# Mutating a minibinder against a molluscan Sorting nexin-24-like protein

The target was Sorting nexin-24-like from Mollusca, possibly a single domain of it: MIRVSIPSFRKVEGENDRSYTVFYVQVWMSGRYNSVERRYTEFEDLHKQLKKLIATPEFPPKKMLKWNHKVLEQRRQRLQLYIQTVCQTTSSNGYIPPALFNFLELEPYEPGFEDQCVEMSRDP

The starting binder had 74 residues: MKKYYGQFLYNFYLQKDPERKKLLARFYLRARKRFSKEKAYEIMGKLAYKFAKAGFKLSPEEHEKIFEKLIKEQ

Modelled complex:
């Protein structure tokens, strides 16, 4: 089971007074915690890859009239709902697309895996 | 290289259908007869992707064809 949330966002100052917003993504899977910071365009790229493979919810619009905190908070909430829905879909399908795996920067688990495979292959 | 190790394991651990898990486990063990653990994970990552993309609706013959093709590409 993958649990994911986007509790916050922050402004990052780029070169030449250009700034952009990153969203803080928390992910939890089977006793492991990870976090990444992702921009809206990275979510957009993820969506473009996922919609070819699985059913996805509606993706939040790119256009914004103003860049204020209230509008960014709405975007945070919509992106959180999106990623939570996608993670639920992958859990139901029993497969995590490579794009989602890479986006969340997940780590592998190996303890006891081969023993589990042997046990599952035995049919009395 | 971490991605190959992790992709199959995540797809295996997230799979709730016991028949699908058994199917993937059996192919993994077959790959391990010929290849290292690392290479077997790489092969199984590609295999799990193809099976999931088809919604796990492939025939046993189609499963075998895909597996043999991936083995030959090694």
């Amino acid at each position: 089971m993958i649990r994911v949330s986007i509790p916050s966002f922050r402004k990052v100052e780029g070169e030449n007074d250009r700034s952009y917003t990153v969203f803080y993504v928390q992910v939890w899977m089977s006793g492991r915690y990870n976090s990444v910071e992702r921009r809206y365009t990275e979510f957009e790229d993820l969506h473009k890859q996922l919609k070819k493979l699985i059913a996805t919810p509606e993706f939040p619009p790119k256009k914004m009239l103003k860049w204020n905190h209230k509008v960014l908070e709405q975007r945070r909430q919509r992106l959180q709902l999106y990623i939570q829905t996608v993670c639920q879909t992958t859990s139901s399908n029993g497969y995590i697309p490579p794009a989602l795996f890479n986006f969340l920067e997940l780590e592998p688990y190996e303890p006891g895996f081969e023993d589990q495979c042997v046990e599952m292959s035995r049919d009395p | 290289m971490k991605k190959y190790y992790g992709q199959f394991l995540y797809n295996f651990y997230l799979q709730k259908d016991p028949e699908r898990k058994k199917l993937l486990a059996r192919f993994y063990l077959r790959a391990r007869k010929r290849f290292s653990k690392e290479k077997a994970y790489e092969i199984m990552g590609k295999l799990a992707y193809k099976f999931a993309k088809a919604g796990f609706k492939l025939s046993p013959e189609e499963h075998e064809k895909i597996f043999e093709k991936l083995i030959k590409e090694q």

In the starting model, binder helix 1 lay against a largely hydrophobic surface that included target M29, Y95, F101, P108 and F113. Helix 2 followed the target from F113 to D123, and helix 3 touched target Y95 and F113. All structures and outcomes here were computed, and none was tested experimentally.

Each variant was compared with the baseline, the best design up to that point. Residues belong to the binder unless marked as the target's.

1. G6L, in helix 1, gave a predicted loss. G6 had only grazed target F101 and P108. The leucine variant could not be placed reliably on the target, so no contacts explained the result, and the starting design remained the baseline.

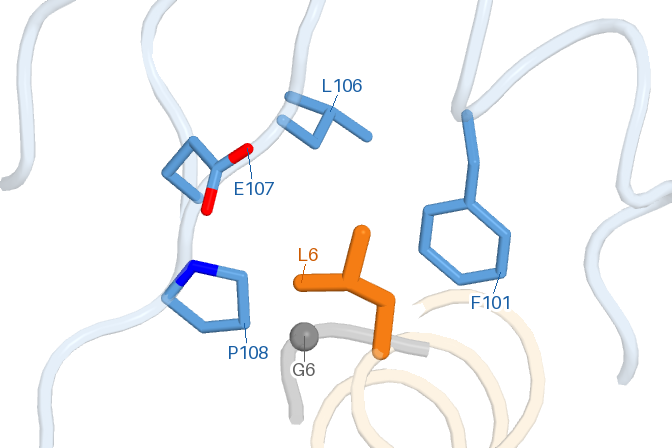
G6L beside target F101, L106, E107 and P108, with the old side chain gray, the new one orange and target residues blue. Throughout, dashed lines are the polar contacts of just the one model drawn; only those that persist from model to model count as bonds in the text.

2. L9V, in helix 1, was predicted to be harmless but brought no gain and was not kept. L9 had rested against target P108, Y109, E110 and F113. The shorter valine retained target E110 and F113, and new contacts from Y13 and L14 may have made up the difference.

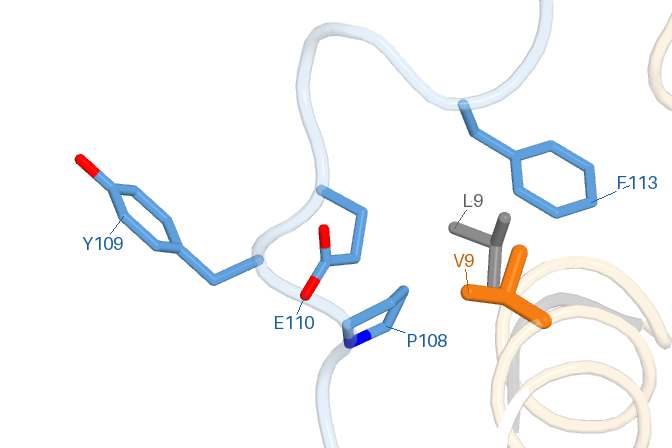
L9V with target P108, Y109, E110 and F113.

3. Q15H, in the loop after helix 1, ranked lower and was dropped. Q15 had made only faint contact with target G94. With histidine the binding arrangement was uncertain, leaving the cause unclear.

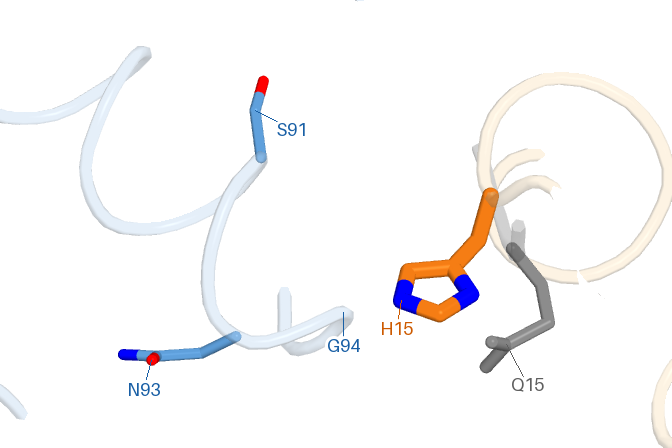
Q15H near target S91, N93 and G94.

4. R32P, in helix 2, was predicted to be harmful and was discarded. R32 had formed a salt bridge with target E114, whereas the variant had no dependable placement. Proline removes both the positive charge and a backbone hydrogen-bond donor, so a lost ion pair or a disturbed helix could have been responsible.

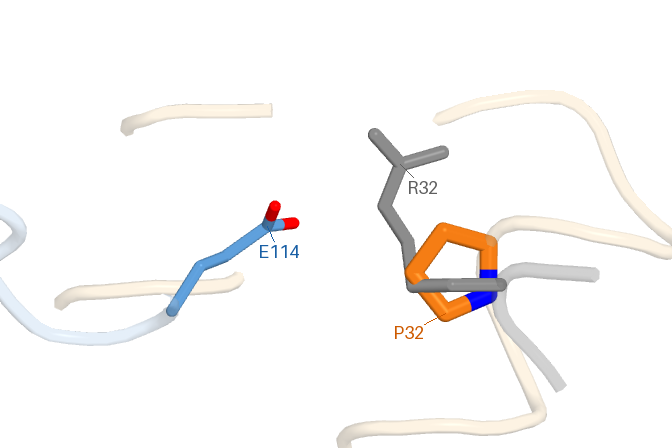
R32P and target E114.

5. R26L, in helix 2, produced a large predicted gain and became the baseline. Leucine kept the contact with target S121 but gave up arginine's salt bridge to target D123. Exposed ion pairs often contribute little because water competes for both partners, so a helix-friendly nonpolar residue may have served better. Contacts also shifted elsewhere, with L14 reaching target S91 and A48 replacing Y49 against target Y95. The local change alone did not explain so large a gain.

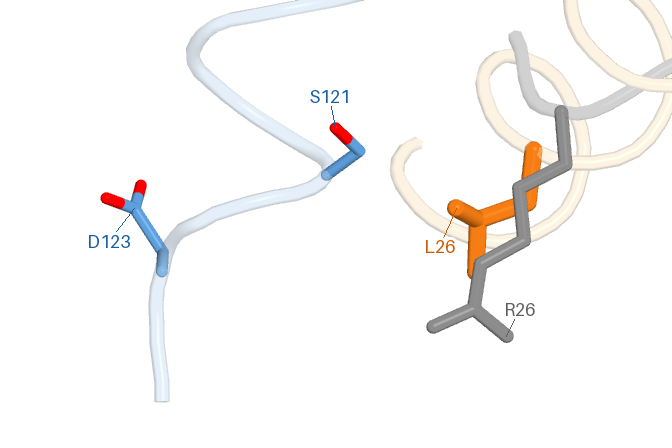
R26L with target S121 and D123.

6. Y10V, in helix 1, increased predicted affinity and was carried forward. Y10 had packed against target M29, F101, L106 and P108. Valine sat in the same hydrophobic patch, touching target I96 in place of L106, while Q7 gained contact with target F101 and lost a hydrogen bond to the target I96 backbone. A compact side chain probably let the helix settle more comfortably.

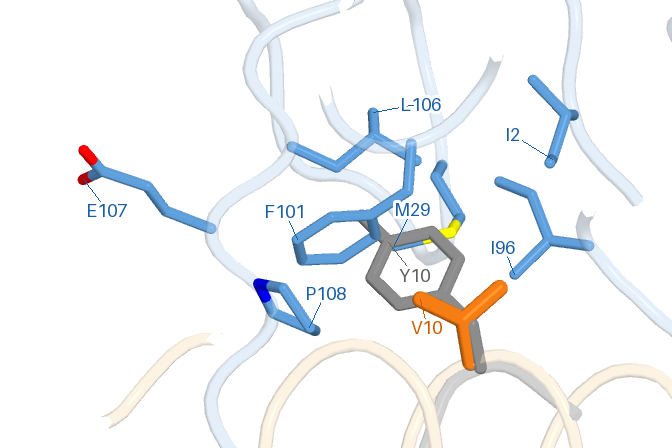
Y10V among target M29, I96, F101, L106 and P108.

7. G6L and Y13N in helix 1, together with F51I and A52I in helix 3, ranked higher, and all four entered the baseline. L6 packed against target F101, E107 and P108, where glycine had offered almost nothing. I51 met target Y95, whereas F51 had only brushed target N93, and I52 added target L53 to alanine's contact with target Y95. N13 gave up tyrosine's packing on target M29 and S30 and its hydrogen bond to the latter.

The added aliphatic packing may have outweighed that loss, but no single mutation could be credited. G6L had been predicted to be harmful alone in the starting design, so either its effect depended on its surroundings or the other mutations covered its cost.

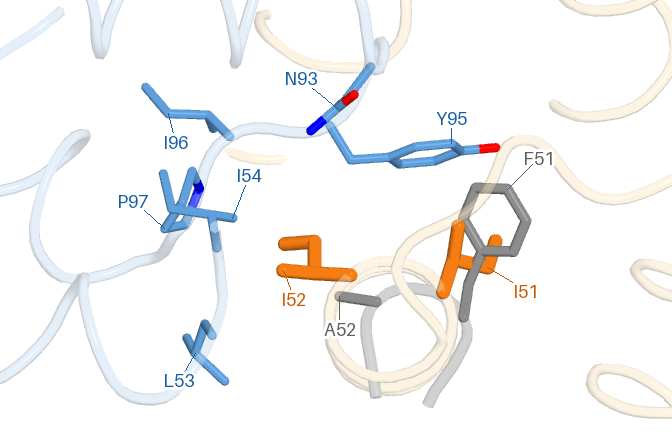
A52I and F51I with target L53, I54, N93 and Y95.

8. L14K, in helix 1, caused a large predicted loss and was rejected. L14 had nestled against target I2, S91, G94 and Y95, and the lysine variant yielded no trustworthy complex. A likely reason was the cost of stripping water from a charged group at a site that had held a nonpolar one.

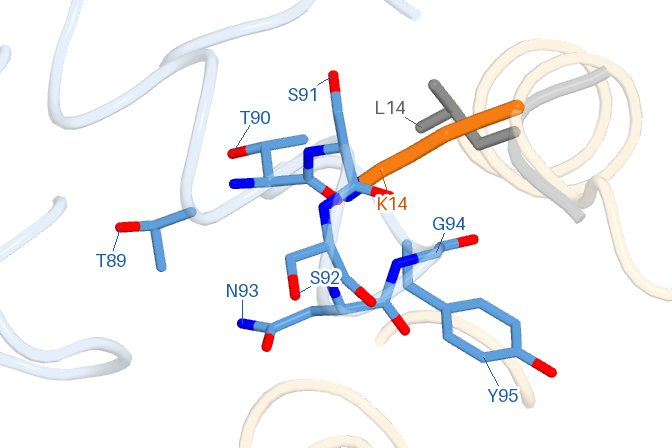
L14K beside target T90, S91, G94 and Y95.

9. L6K, L9Q and F12N in helix 1, with K16Y in the following loop, ranked far lower, and none was kept. L6, L9 and F12 had together covered target residues including F101, P108, F113 and M120, while K16 had scarcely reached target S91. The variant's position on the target was uncertain. Making so much of a hydrophobic face polar plausibly undid its packing, though the individual effects could not be separated.

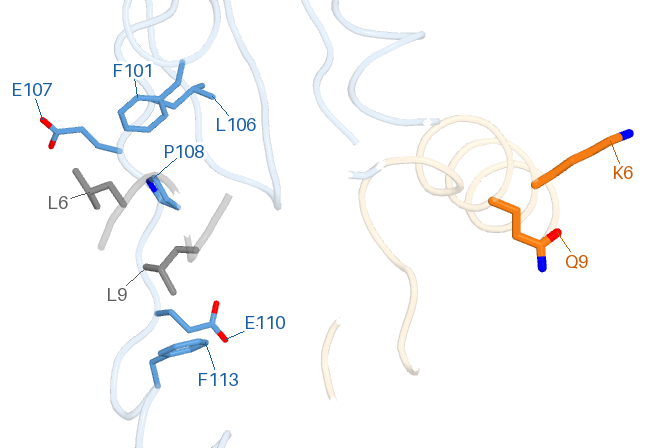
L9Q and L6K with target F101, E107, P108, E110 and F113.

10. L9F, in helix 1, decreased predicted affinity, so leucine stayed. Phenylalanine touched target P108, E110 and F113 just as leucine had, but H63 in helix 4 lost its hydrogen bond to target Y95. Since valine had been tolerated earlier, the bulkier ring may have nudged the binder out of position.

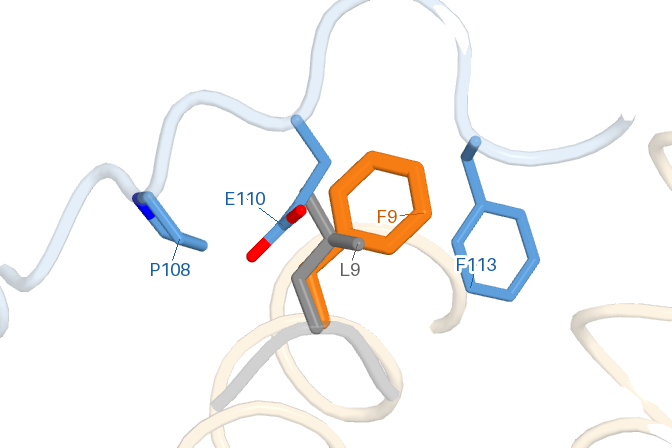
L9F against target P108, E110 and F113.

11. K21R, in helix 2, left predicted affinity about the same and was not adopted. Arginine preserved the charge and leaned on target M120, which lysine had only skimmed. Meanwhile, binder K53 lost contact with target L53, so the changes may have offset each other.

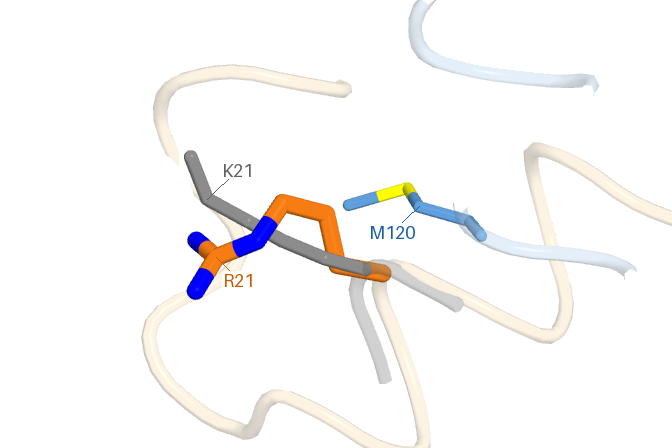
K21R next to target M120.

12. V10Y, which restored the original residue in helix 1, was expected to give a much weaker binder, and valine was retained. Tyrosine hydrogen-bonded to the backbone of target E107 but lost valine's contact with target I96, and L14 came away from target S91. As in variant 6, a compact fit seemed to matter more than anything the ring and hydroxyl could add.

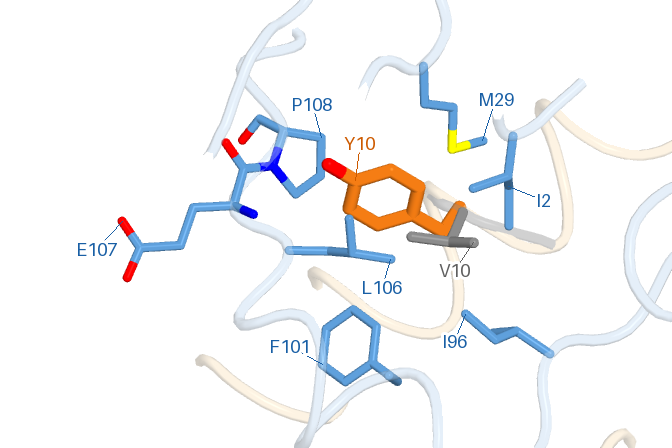
V10Y among target M29, I96, F101, L106, E107 and P108.

13. Y41M, in helix 3, ranked lower and was set aside. Y41 had lain at the fringe of target F113 and E114, and methionine packed directly on that phenylalanine. Elsewhere, N13 gained a hydrogen bond to target E110, but L6 parted from target E107, and Y49 and K53 from target L53. Those distant losses may have outweighed the gains.

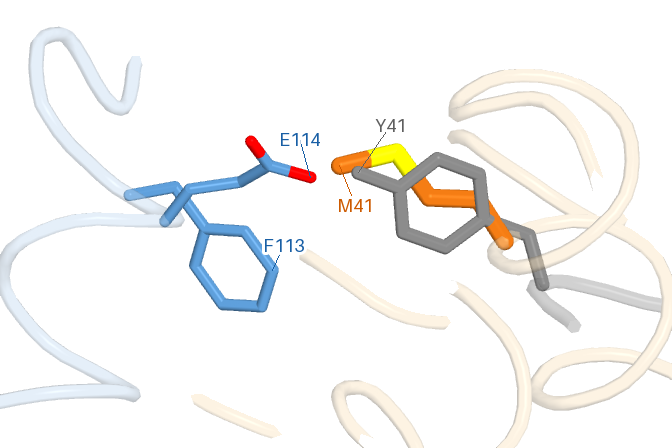
Y41M with target F113 and E114.

14. A25L, in helix 2, was predicted to be neutral, leaving the baseline unchanged. Leucine kept alanine's contacts with target C117 and M120 and extended to target F113 and Q116. However, among other shifts, Y28 lost its hydrogen bond to target E114 and L26 left target S121. The extra bulk appeared to redistribute contacts without a net benefit.

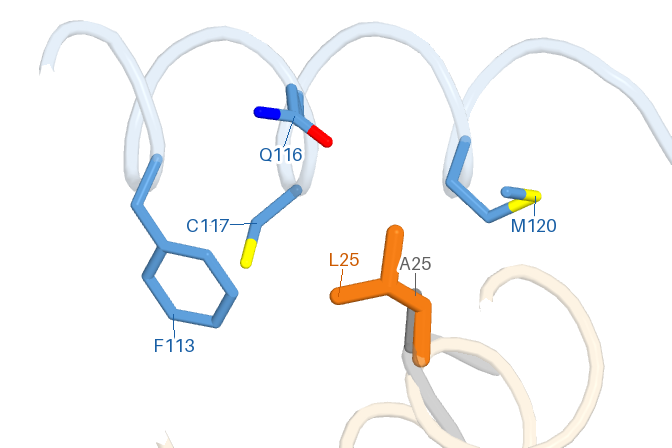
A25L beside target F113, Q116, C117 and M120.

15. F12Y, in helix 1, made little difference to the ranking and was not taken forward. Both rings lay against target F113 and M120, suggesting that the added hydroxyl was accommodated but had nothing useful to do.

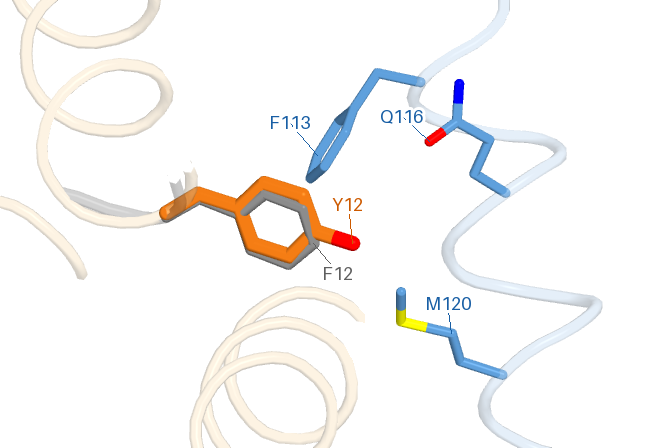
F12Y with target F113, Q116 and M120.

16. F8Y, in helix 1, ranked about level with the baseline, which stayed in place. Tyrosine packed on target F113 as phenylalanine had, so their shared aromatic ring was probably sufficient for this contact.

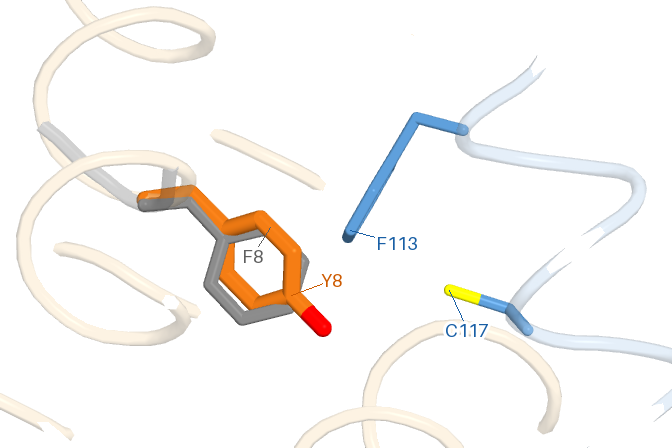
F8Y near target F113 and C117.

17. V10F, in helix 1, brought a predicted loss and was not kept. Phenylalanine held all of valine's contacts and added target I2, but L6 lost target E107 and R32 lost its salt bridge to target E114. With both aromatic residues ranking below valine, ring bulk was a likelier problem than tyrosine's hydroxyl alone.

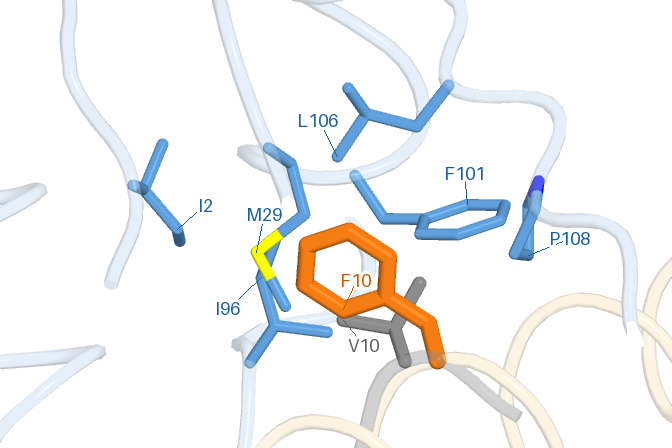
V10F among target I2, M29, I96, F101, L106 and P108.

The best design was variant 7, which carried G6L, Y10V, Y13N, R26L, F51I and A52I. It ranked far higher than the start, and its interface was predicted with confidence.

Its sequence was: MKKYYLQFLVNFNLQKDPERKKLLALFYLRARKRFSKEKAYEIMGKLAYKIIKAGFKLSPEEHEKIFEKLIKEQ

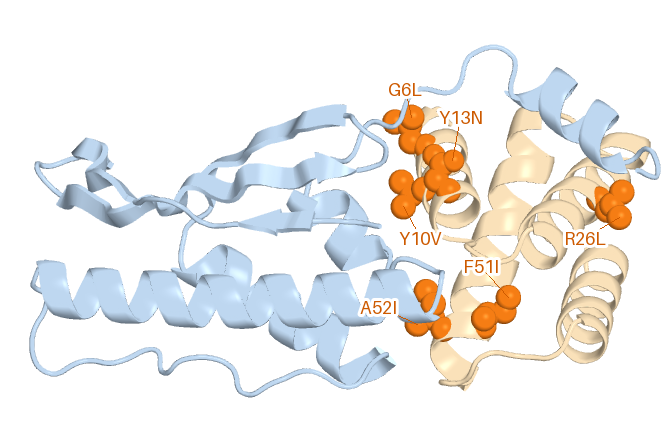
The final complex, with the target pale blue, the binder pale orange and side chains that differ from the start as orange spheres.

Overall, the predictions favored a hydrophobic face on helix 1. Position 10 did best with compact valine against target M29, I96, F101, L106 and P108, and position 14 with leucine beside target I2 and Y95. Around target F113, position 9 accepted leucine or valine, while positions 8 and 12 accepted phenylalanine or tyrosine. N11 and Q15 supplied hydrogen bonds to the target backbone at I96 and G94.

On helix 2, the predictions favored leucine over arginine at position 26, along with keeping R32 paired to target E114. L6 against target F101 and P108, and I51 and I52 against target Y95, were supported only as part of a combined change. The predictions argued against aromatic bulk at positions 9 and 10, charged or polar replacements on the hydrophobic face, proline at 32, histidine at 15 and methionine at 41. Extra contacts at a mutated residue did not reliably raise predicted affinity, so each side chain was best judged by how the whole interface fitted around it.